# Reading a nanobody interface on a DUF6916 protein

The only cysteine of this binding site sits in a loop, beside an aspartate. It shares the site with a pair of loop prolines and several strand residues. The target is a DUF6916 domain-containing protein from Pseudomonadota.

Target sequence: MSQIPTFEQFERQLGQPWTLRWDEGEGLAITLVEVAEGTAMNARYQCYDAVFAQPPGVQMPQHVYRLCSPEGDEWDVMLTPIGPDQEGDCHLLQALFHVKRPKPVGTHP

Starting nanobody: QLQLVESGGGLVQAGGSLRLSCTASGSALTMGWFRQGPGKEREFVAYIFVQGGTTLYADSVKGRFTISRDNAKNTLYLQMNSLKSEDTAVYYCAALSKDKGIWRYVWGKGTRVTVSS

In silico complex, binder last:
């Protein structure tokens, strides 16, 4: 299992519910609303982010959360509140990744 | 910009059924139902995720309520069966959409459901 979600894992689950957990409770359903690539330091690296919408009225703090995908994969990911929507109740969390690109399929595991 | 119009509320006896409808004027990423009972805060009832059709329900309504969507009519439904007095509330349609670069929850005006004993 990878130590972080890949860009493709986010892309295929855009618009779907993900689960955010921070203790032994059932967690919080959040919606993946944006996935985007950014500029990496060089071609061997990939920079991308994922943005999640929290349910109406919910504002979770910056923390390292257990993030669970709709397909059942889980990772420890830092999520950071990014400026609230300016006029609404939709609060956003962002995860940023700047990681070495994975090896091509068929190389030694 | 996005507008939501609910209908289908009314008075029903306990054990009865109602179907609520919500017509959307545009696109949304998720659509769902919330409710606000007398003297209570607005609470989650059900969501549907437009792409793929995944549904989520509050524990208090699982097995009794069914959320669905007619994509062609851009209309969200809530089938409410085995109604209880505790289900008495104003039911609001809600949608998550992006307007002018900003993600927003958009709300309808609500439709009243009263469940009598």
């Amino acid at each position: 299992m990878s130590q972080i979600p890949t860009f493709e894992q986010f892309e295929r689950q855009l618009g779907q519910p993900w689960t955010l957990r921070w203790d032994e409770g059932e967690g919080l359903a959040i919606t993946l609303v944006e996935v985007a690539e950014g500029t990496a330091m060089n071609a061997r690296y990939q920079c991308y982010d994922a943005v999640f919408a929290q349910p109406p009225g919910v504002q979770m703090p910056q923390h390292v959360y257990r993030l669970c995908s709709p397909e059942g994969d889980e990772w420890d990911v830092m999520l950071t509140p990014i400026g609230p929507d300016q006029e609404g109740d939709c609060h956003l969390l962002q995860a940023l990744f700047h990681v070495k690109r994975p090896k091509p399929v068929g190389t030694h595991p | 910009q996005l507008q939501l119009v609910e209908s289908g509320g009314g008075l029903v006896q306990a054990g009865g059924s109602l179907r609520l409808s919500c017509t959307a004027s545009g696109s949304a990423l998720t659509m769902g139902w919330f409710r606000q009972g007398p003297g209570k805060e607005r609470e989650f009832v059900a969501y549907i995720f437009v792409q793929g059709g995944t549904t989520l329900y509050a524990d208090s309504v699982k097995g009794r309520f069914t959320i669905s969507r007619d994509n062609a009519k851009n209309t969200l439904y809530l089938q409410m069966n085995s109604l209880k007095s505790e289900d008495t509330a104003v039911y609001y349609c809600a949608a998550l959409s992006k307007d002018k670069g900003i993600w927003r929850y958009v709300w309808g005006k609500g439709t009243r459901v009263t469940v009598s004993s």

All structures and outcomes here come from computer prediction, with nothing measured at the bench. Residues are numbered sequentially along each chain, not by an antibody scheme. Each mutant is compared with the working design, the best so far.

## 1. p.Thr54Ile/p.Tyr105Gln

How does p.Thr54Ile/p.Tyr105Gln compare with the start? It comes out far behind in the prediction, with no reliable pose. Binder Thr54, in CDR2, rests on target Pro17. Binder Tyr105, in CDR3, hydrogen-bonds to the target's Gln54 backbone and lies against Pro55, Pro56, Asp89 and Cys90. Glutamine probably cannot replace that broad ring, though either edit could be responsible.

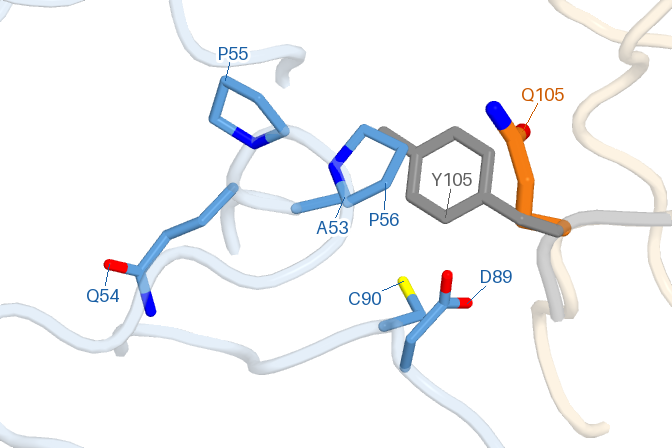
Here p.Tyr105Gln is laid onto the earlier pose, with the old side chain gray, the new one orange and target residues, including Pro55 and Pro56, blue. Each close-up shows one of several predicted models, with close polar atoms joined by dashes; the description keeps to bonds found in a majority of the models.

## 2. p.Gln51Arg/p.Tyr105Arg

What does p.Gln51Arg/p.Tyr105Arg do? The prediction puts it far behind. Binder Gln51 makes a backbone hydrogen bond with target Gln16, but the mutant cannot be placed with confidence. Flexible, charged arginine may suit the target's prolines poorly, even with its Asp89 nearby.

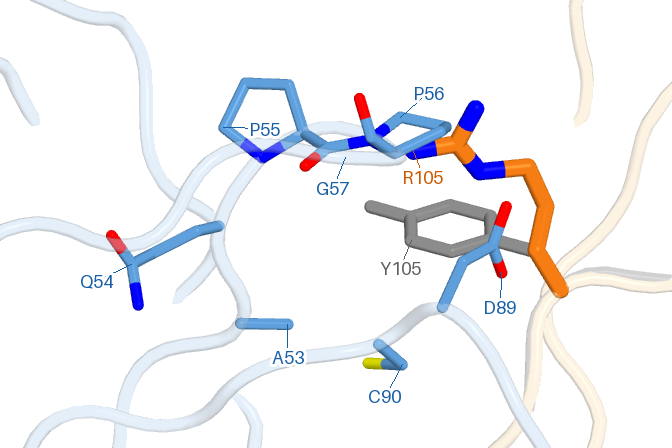
The edit p.Tyr105Arg is overlaid on the earlier pose near target Pro55, Pro56 and Asp89.

## 3. p.Leu29Thr/p.Phe49Leu

Where does p.Leu29Thr/p.Phe49Leu land? It lands far behind, without a dependable predicted pose. Binder Leu29, in CDR1, covers target Gly15, Thr31 and Val33, while Phe49, in CDR2, covers target Gln16, Pro17 and Thr31. Shrinking both plausibly leaves too little nonpolar surface against these strands.

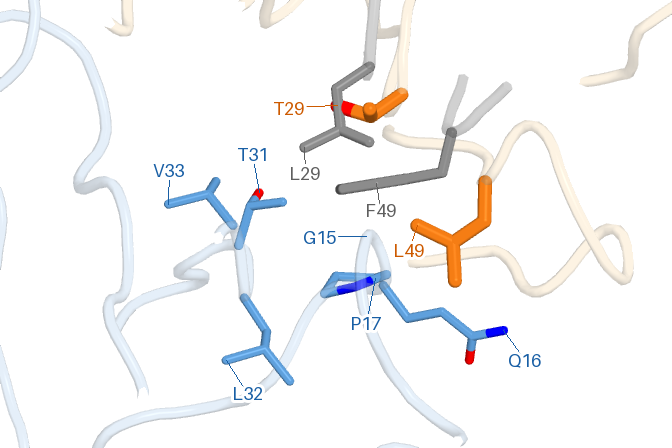
The edits p.Phe49Leu/p.Leu29Thr appear with target Pro17, Thr31 and Val33.

## 4. p.Phe49Ala/p.Leu56Ile/p.Ile102Lys/p.Trp103Tyr

How does p.Phe49Ala/p.Leu56Ile/p.Ile102Lys/p.Trp103Tyr fare? It comes out behind in the prediction. Binder Ala49 reaches only target Gln16, Lys102 grazes target Asp85 where isoleucine packed, and Leu29 loses target Gly15. Binder Ile56 sits more firmly than leucine, on target Pro17, Trp18 and Ala29. Binder Tyr103 keeps tryptophan's hydrogen bond to target Glu34, adding another to the Val33 backbone and a contact with Cys90. The losses seem to outweigh these gains.

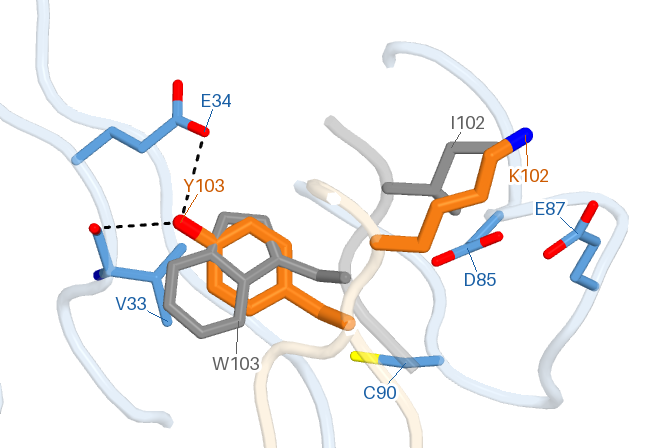
Target Val33, Glu34 and Asp85 are drawn with p.Trp103Tyr/p.Ile102Lys.

## 5. p.Thr30Leu/p.Phe49Trp/p.Leu96Ile/p.Arg104His

What follows from p.Thr30Leu/p.Phe49Trp/p.Leu96Ile/p.Arg104His? This mutant comes out ahead in the prediction and becomes the working design. Binder Trp49 keeps phenylalanine's contacts, reaches target Ala29 and hydrogen-bonds to Thr31. In CDR3, Ile96 holds target Ala53 but loses Thr31, while binder positions 30 and 104 stay peripheral. Elsewhere, binder Tyr47 meets target Pro55, Trp103 meets target Leu92, and Tyr105 bonds to the target's His91 backbone. A hydrogen-bonding ring at 49 may help, but its share is not isolated.

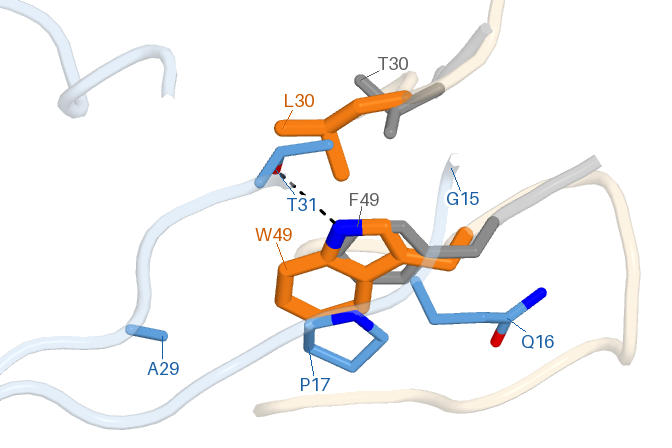
The edits p.Phe49Trp/p.Thr30Leu are shown by target Pro17, Ala29 and Thr31.

## 6. p.Trp49Tyr/p.Ile96Leu

And what of p.Trp49Tyr/p.Ile96Leu? The prediction places it ahead, so both edits carry forward. Binder Tyr49 gives up target Ala29 but keeps the other packing and the Thr31 hydrogen bond. Binder Leu96 regains target Thr31, and Trp107 bonds to target Asp89, while the contacts gained elsewhere in mutant 5 disappear. Tyrosine and leucine together may fit better around the threonine.

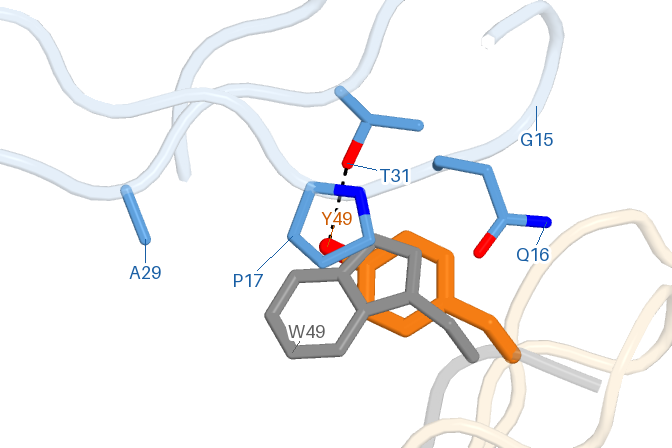
The edit p.Trp49Tyr appears beside target Gln16, Pro17 and Thr31.

## 7. p.Leu56Arg/p.Tyr105Phe

What happens with p.Leu56Arg/p.Tyr105Phe? It falls far behind in the prediction, and its placement is uncertain. Phenylalanine keeps the ring of binder Tyr105 but lacks the hydroxyl that presumably bonds to the target's Gln54 backbone. Arginine may also interfere, adding charge where binder Leu56 only brushes target Pro17 and Ala29.

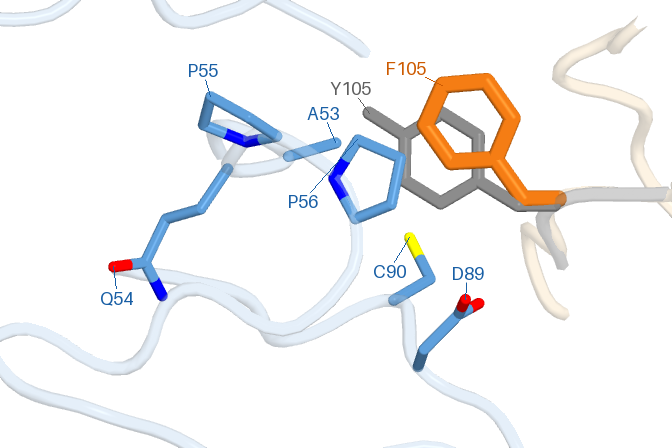
Set on the earlier pose, p.Tyr105Phe is shown with target Gln54, Pro55 and Pro56.

## 8. p.Leu29Tyr/p.Tyr49Phe

How does p.Leu29Tyr/p.Tyr49Phe rank? It ranks far behind, with no trustworthy modelled complex. Binder Phe49 has no hydroxyl for target Thr31, and Tyr29 may crowd leucine's place on target Gly15 and Val33. The start docks with Phe49, so suspicion leans toward position 29 or the combination.

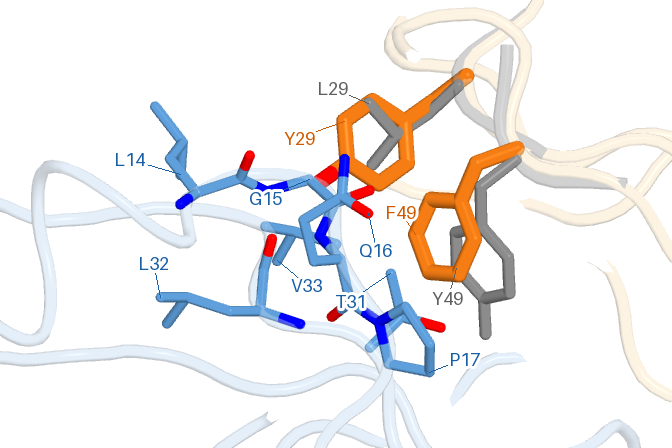
The earlier pose frames p.Tyr49Phe/p.Leu29Tyr with target Gly15, Thr31 and Val33.

## 9. p.Tyr49Leu/p.Tyr105Phe

What is the effect of p.Tyr49Leu/p.Tyr105Phe? The mutant ends up far behind in the prediction and finds no settled pose. Both binder tyrosines combine packing with a hydrogen bond, to target Thr31 and the Gln54 backbone respectively. Neither replacement side chain can hydrogen-bond, which probably loosens both patches.

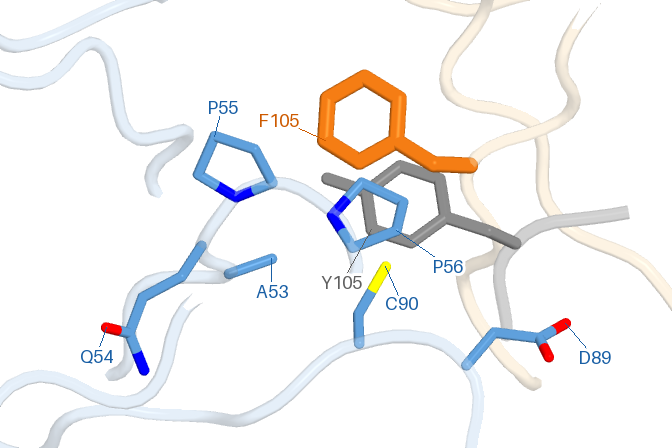
Target Gln54, Pro56 and Cys90 accompany p.Tyr105Phe.

## 10. p.Tyr49Met/p.Thr54Gln

Where does p.Tyr49Met/p.Thr54Gln stand? It comes out far behind, its predicted docking unresolved. Binder Tyr49 and Thr54 both lean on target Pro17. Methionine offers neither a flat ring for that proline nor a hydroxyl for target Thr31, and glutamine may be too long for threonine's spot.

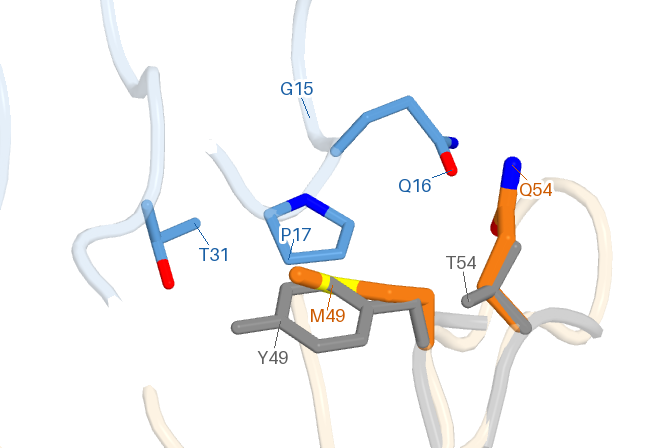
The edits p.Tyr49Met/p.Thr54Gln are superimposed on the earlier pose by target Gln16, Pro17 and Thr31.

## 11. p.Leu30Tyr/p.Leu96Phe/p.Ile102Gln/p.Tyr105Ala

What comes of p.Leu30Tyr/p.Leu96Phe/p.Ile102Gln/p.Tyr105Ala? The prediction leaves it far behind, without a clear binding mode. Alanine removes the binder's ring from the target prolines, and phenylalanine may overfill leucine's space on target Thr31 and Ala53. Binder Leu30 and Ile102 have little or no contact to lose.

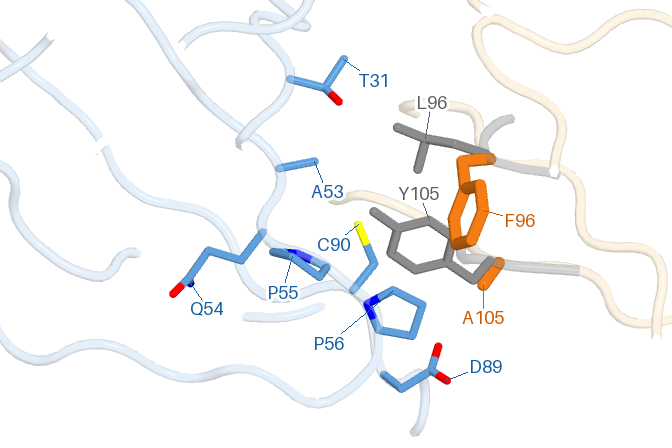
Laid onto the earlier pose, p.Tyr105Ala/p.Leu96Phe appears with target Thr31, Ala53 and Pro56.

## 12. p.Leu29Arg/p.Tyr49Phe/p.Thr54Val/p.Leu96Asp

How does p.Leu29Arg/p.Tyr49Phe/p.Thr54Val/p.Leu96Asp perform? It trails far behind and has no credible predicted pose. Charges replace the binder leucines lying on target Val33 and Ala53, where burying them is likely costly. The other edits strip binder hydroxyls near target Thr31 and Pro17.

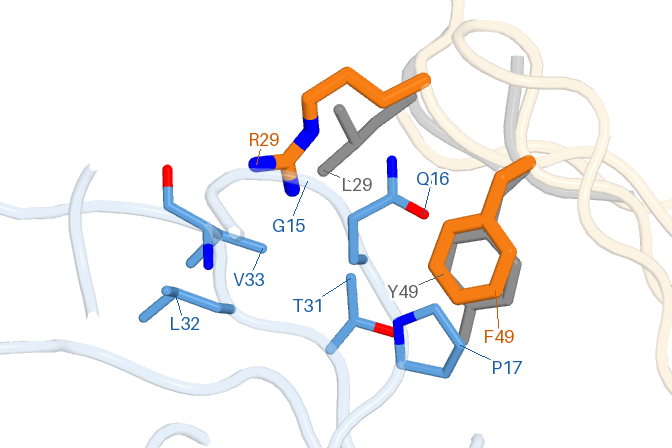
Target Gly15, Thr31 and Val33 are shown with p.Tyr49Phe/p.Leu29Arg on the earlier pose.

## 13. p.Leu30Val/p.Leu96Gln

What does p.Leu30Val/p.Leu96Gln bring? It comes out far behind in the prediction, with no firm placement. Binder Leu30 only skims target Thr31, whereas Leu96 nestles against target Thr31 and Ala53. A polar amide on that methyl-bearing patch is the likelier cause, though the edits are not separated.

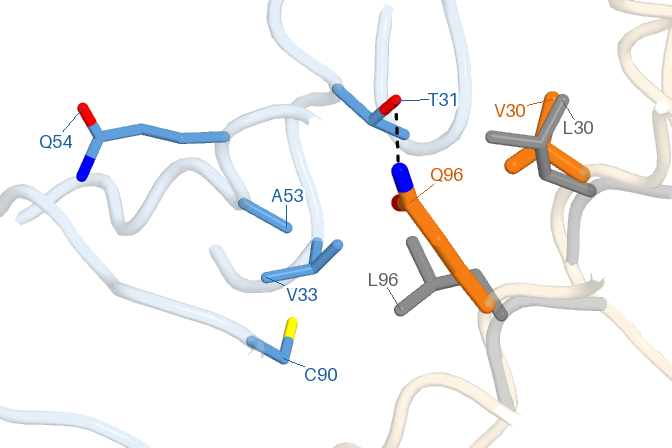
The edits p.Leu96Gln/p.Leu30Val are drawn near target Thr31, Val33 and Ala53.

## 14. p.Asp99Ser/p.His104Arg

How does p.Asp99Ser/p.His104Arg compare? It moves ahead in the prediction, and both CDR3 edits join the working design. Binder position 99 has no consistent target contact before or after, and both residues at 104 merely graze target Cys90, so the contacts do not explain the gain. A more positive loop might suit this acidic site.

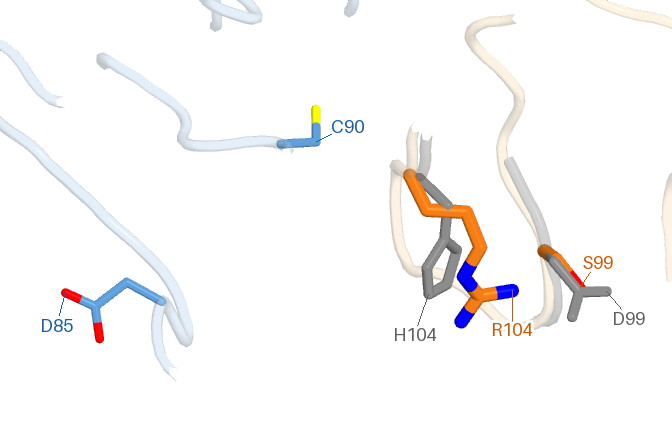
The edits p.His104Arg/p.Asp99Ser appear with target Asp85 and Cys90.

## 15. p.Leu29Asp/p.Tyr49Phe/p.Arg104Trp/p.Tyr105Leu

Where does p.Leu29Asp/p.Tyr49Phe/p.Arg104Trp/p.Tyr105Leu place? The prediction has it far behind, with an unreliable pose. The binder loses its hydroxyls for target Thr31 and Gln54, trades leucine for a charge beside target Val33, and swaps a peripheral arginine for a bulky ring near target Cys90. Any of these could contribute.

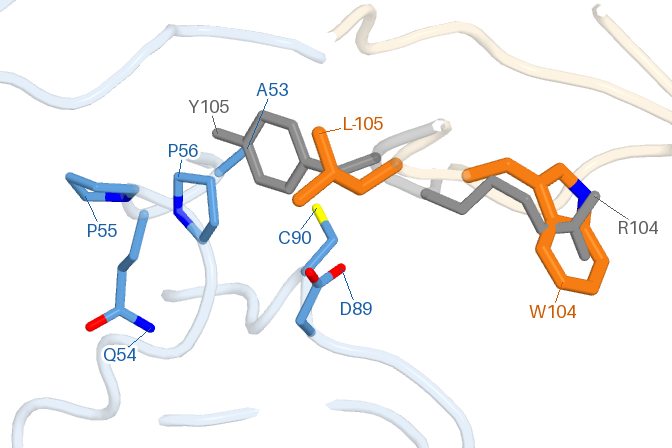
Overlaid on the earlier pose, p.Tyr105Leu/p.Arg104Trp is shown by target Pro55, Pro56 and Cys90.

## 16. p.Gln51Asp/p.Leu96Arg/p.Arg104Ser/p.Tyr105Asp

What results from p.Gln51Asp/p.Leu96Arg/p.Arg104Ser/p.Tyr105Asp? It comes out far behind, and no convincing complex is predicted. Binder Asp105 would replace the ring with a like charge near target Asp89, and Arg96 probably fits poorly in leucine's place on target Ala53. The effects of replacing binder Gln51, beside target Gln16, and the peripheral Arg104 cannot be disentangled.

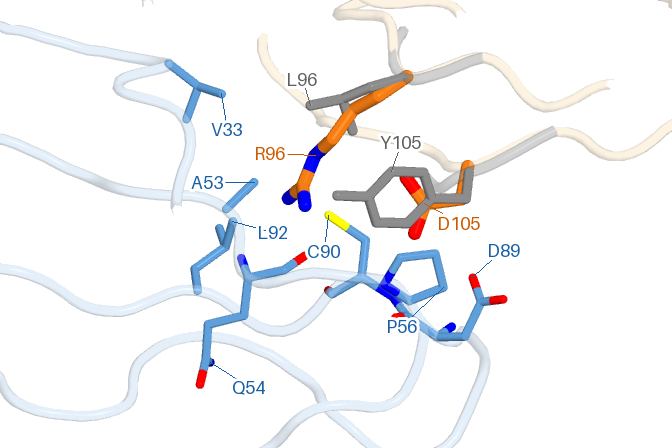
The edits p.Tyr105Asp/p.Leu96Arg are set on the earlier pose with target Ala53, Pro56 and Asp89.

## What this target wants

Mutant 14 is the overall best, far ahead of the start in the prediction and with a confidently modelled interface. Its net edits are p.Thr30Leu/p.Phe49Tyr/p.Asp99Ser.

Final nanobody: QLQLVESGGGLVQAGGSLRLSCTASGSALLMGWFRQGPGKEREFVAYIYVQGGTTLYADSVKGRFTISRDNAKNTLYLQMNSLKSEDTAVYYCAALSKSKGIWRYVWGKGTRVTVSS

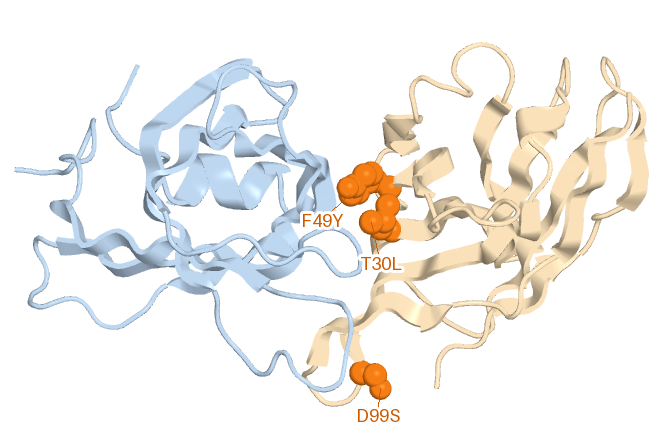
The whole final complex shows the target in pale blue, the binder in pale orange and side chains that differ from the start as orange spheres.

The predictions favor aromatic side chains that both pack and hydrogen-bond. Binder Tyr49 covers target Pro17 and bonds to Thr31, while binder Tyr105 covers target Pro55, Pro56 and Cys90 and bonds to the Gln54 backbone. They also favor leucine at binder positions 29 and 96, against target Gly15 and Val33 and against Thr31 and Ala53, respectively.

Around these, binder Lys98 forms a salt bridge and Trp103 a hydrogen bond with target Glu34. Binder Gln51 and Thr54 bond to target Gln16. Binder Phe34 and Trp107 lie against target Pro56, with Trp107 also bonding to target Asp89.

Because the edits always come in groups, the lesson for any single position is an inference. Still, the predictions argue against replacing binder Tyr105, removing the ring at 49, or putting polar, charged or aromatic side chains at 29 and 96.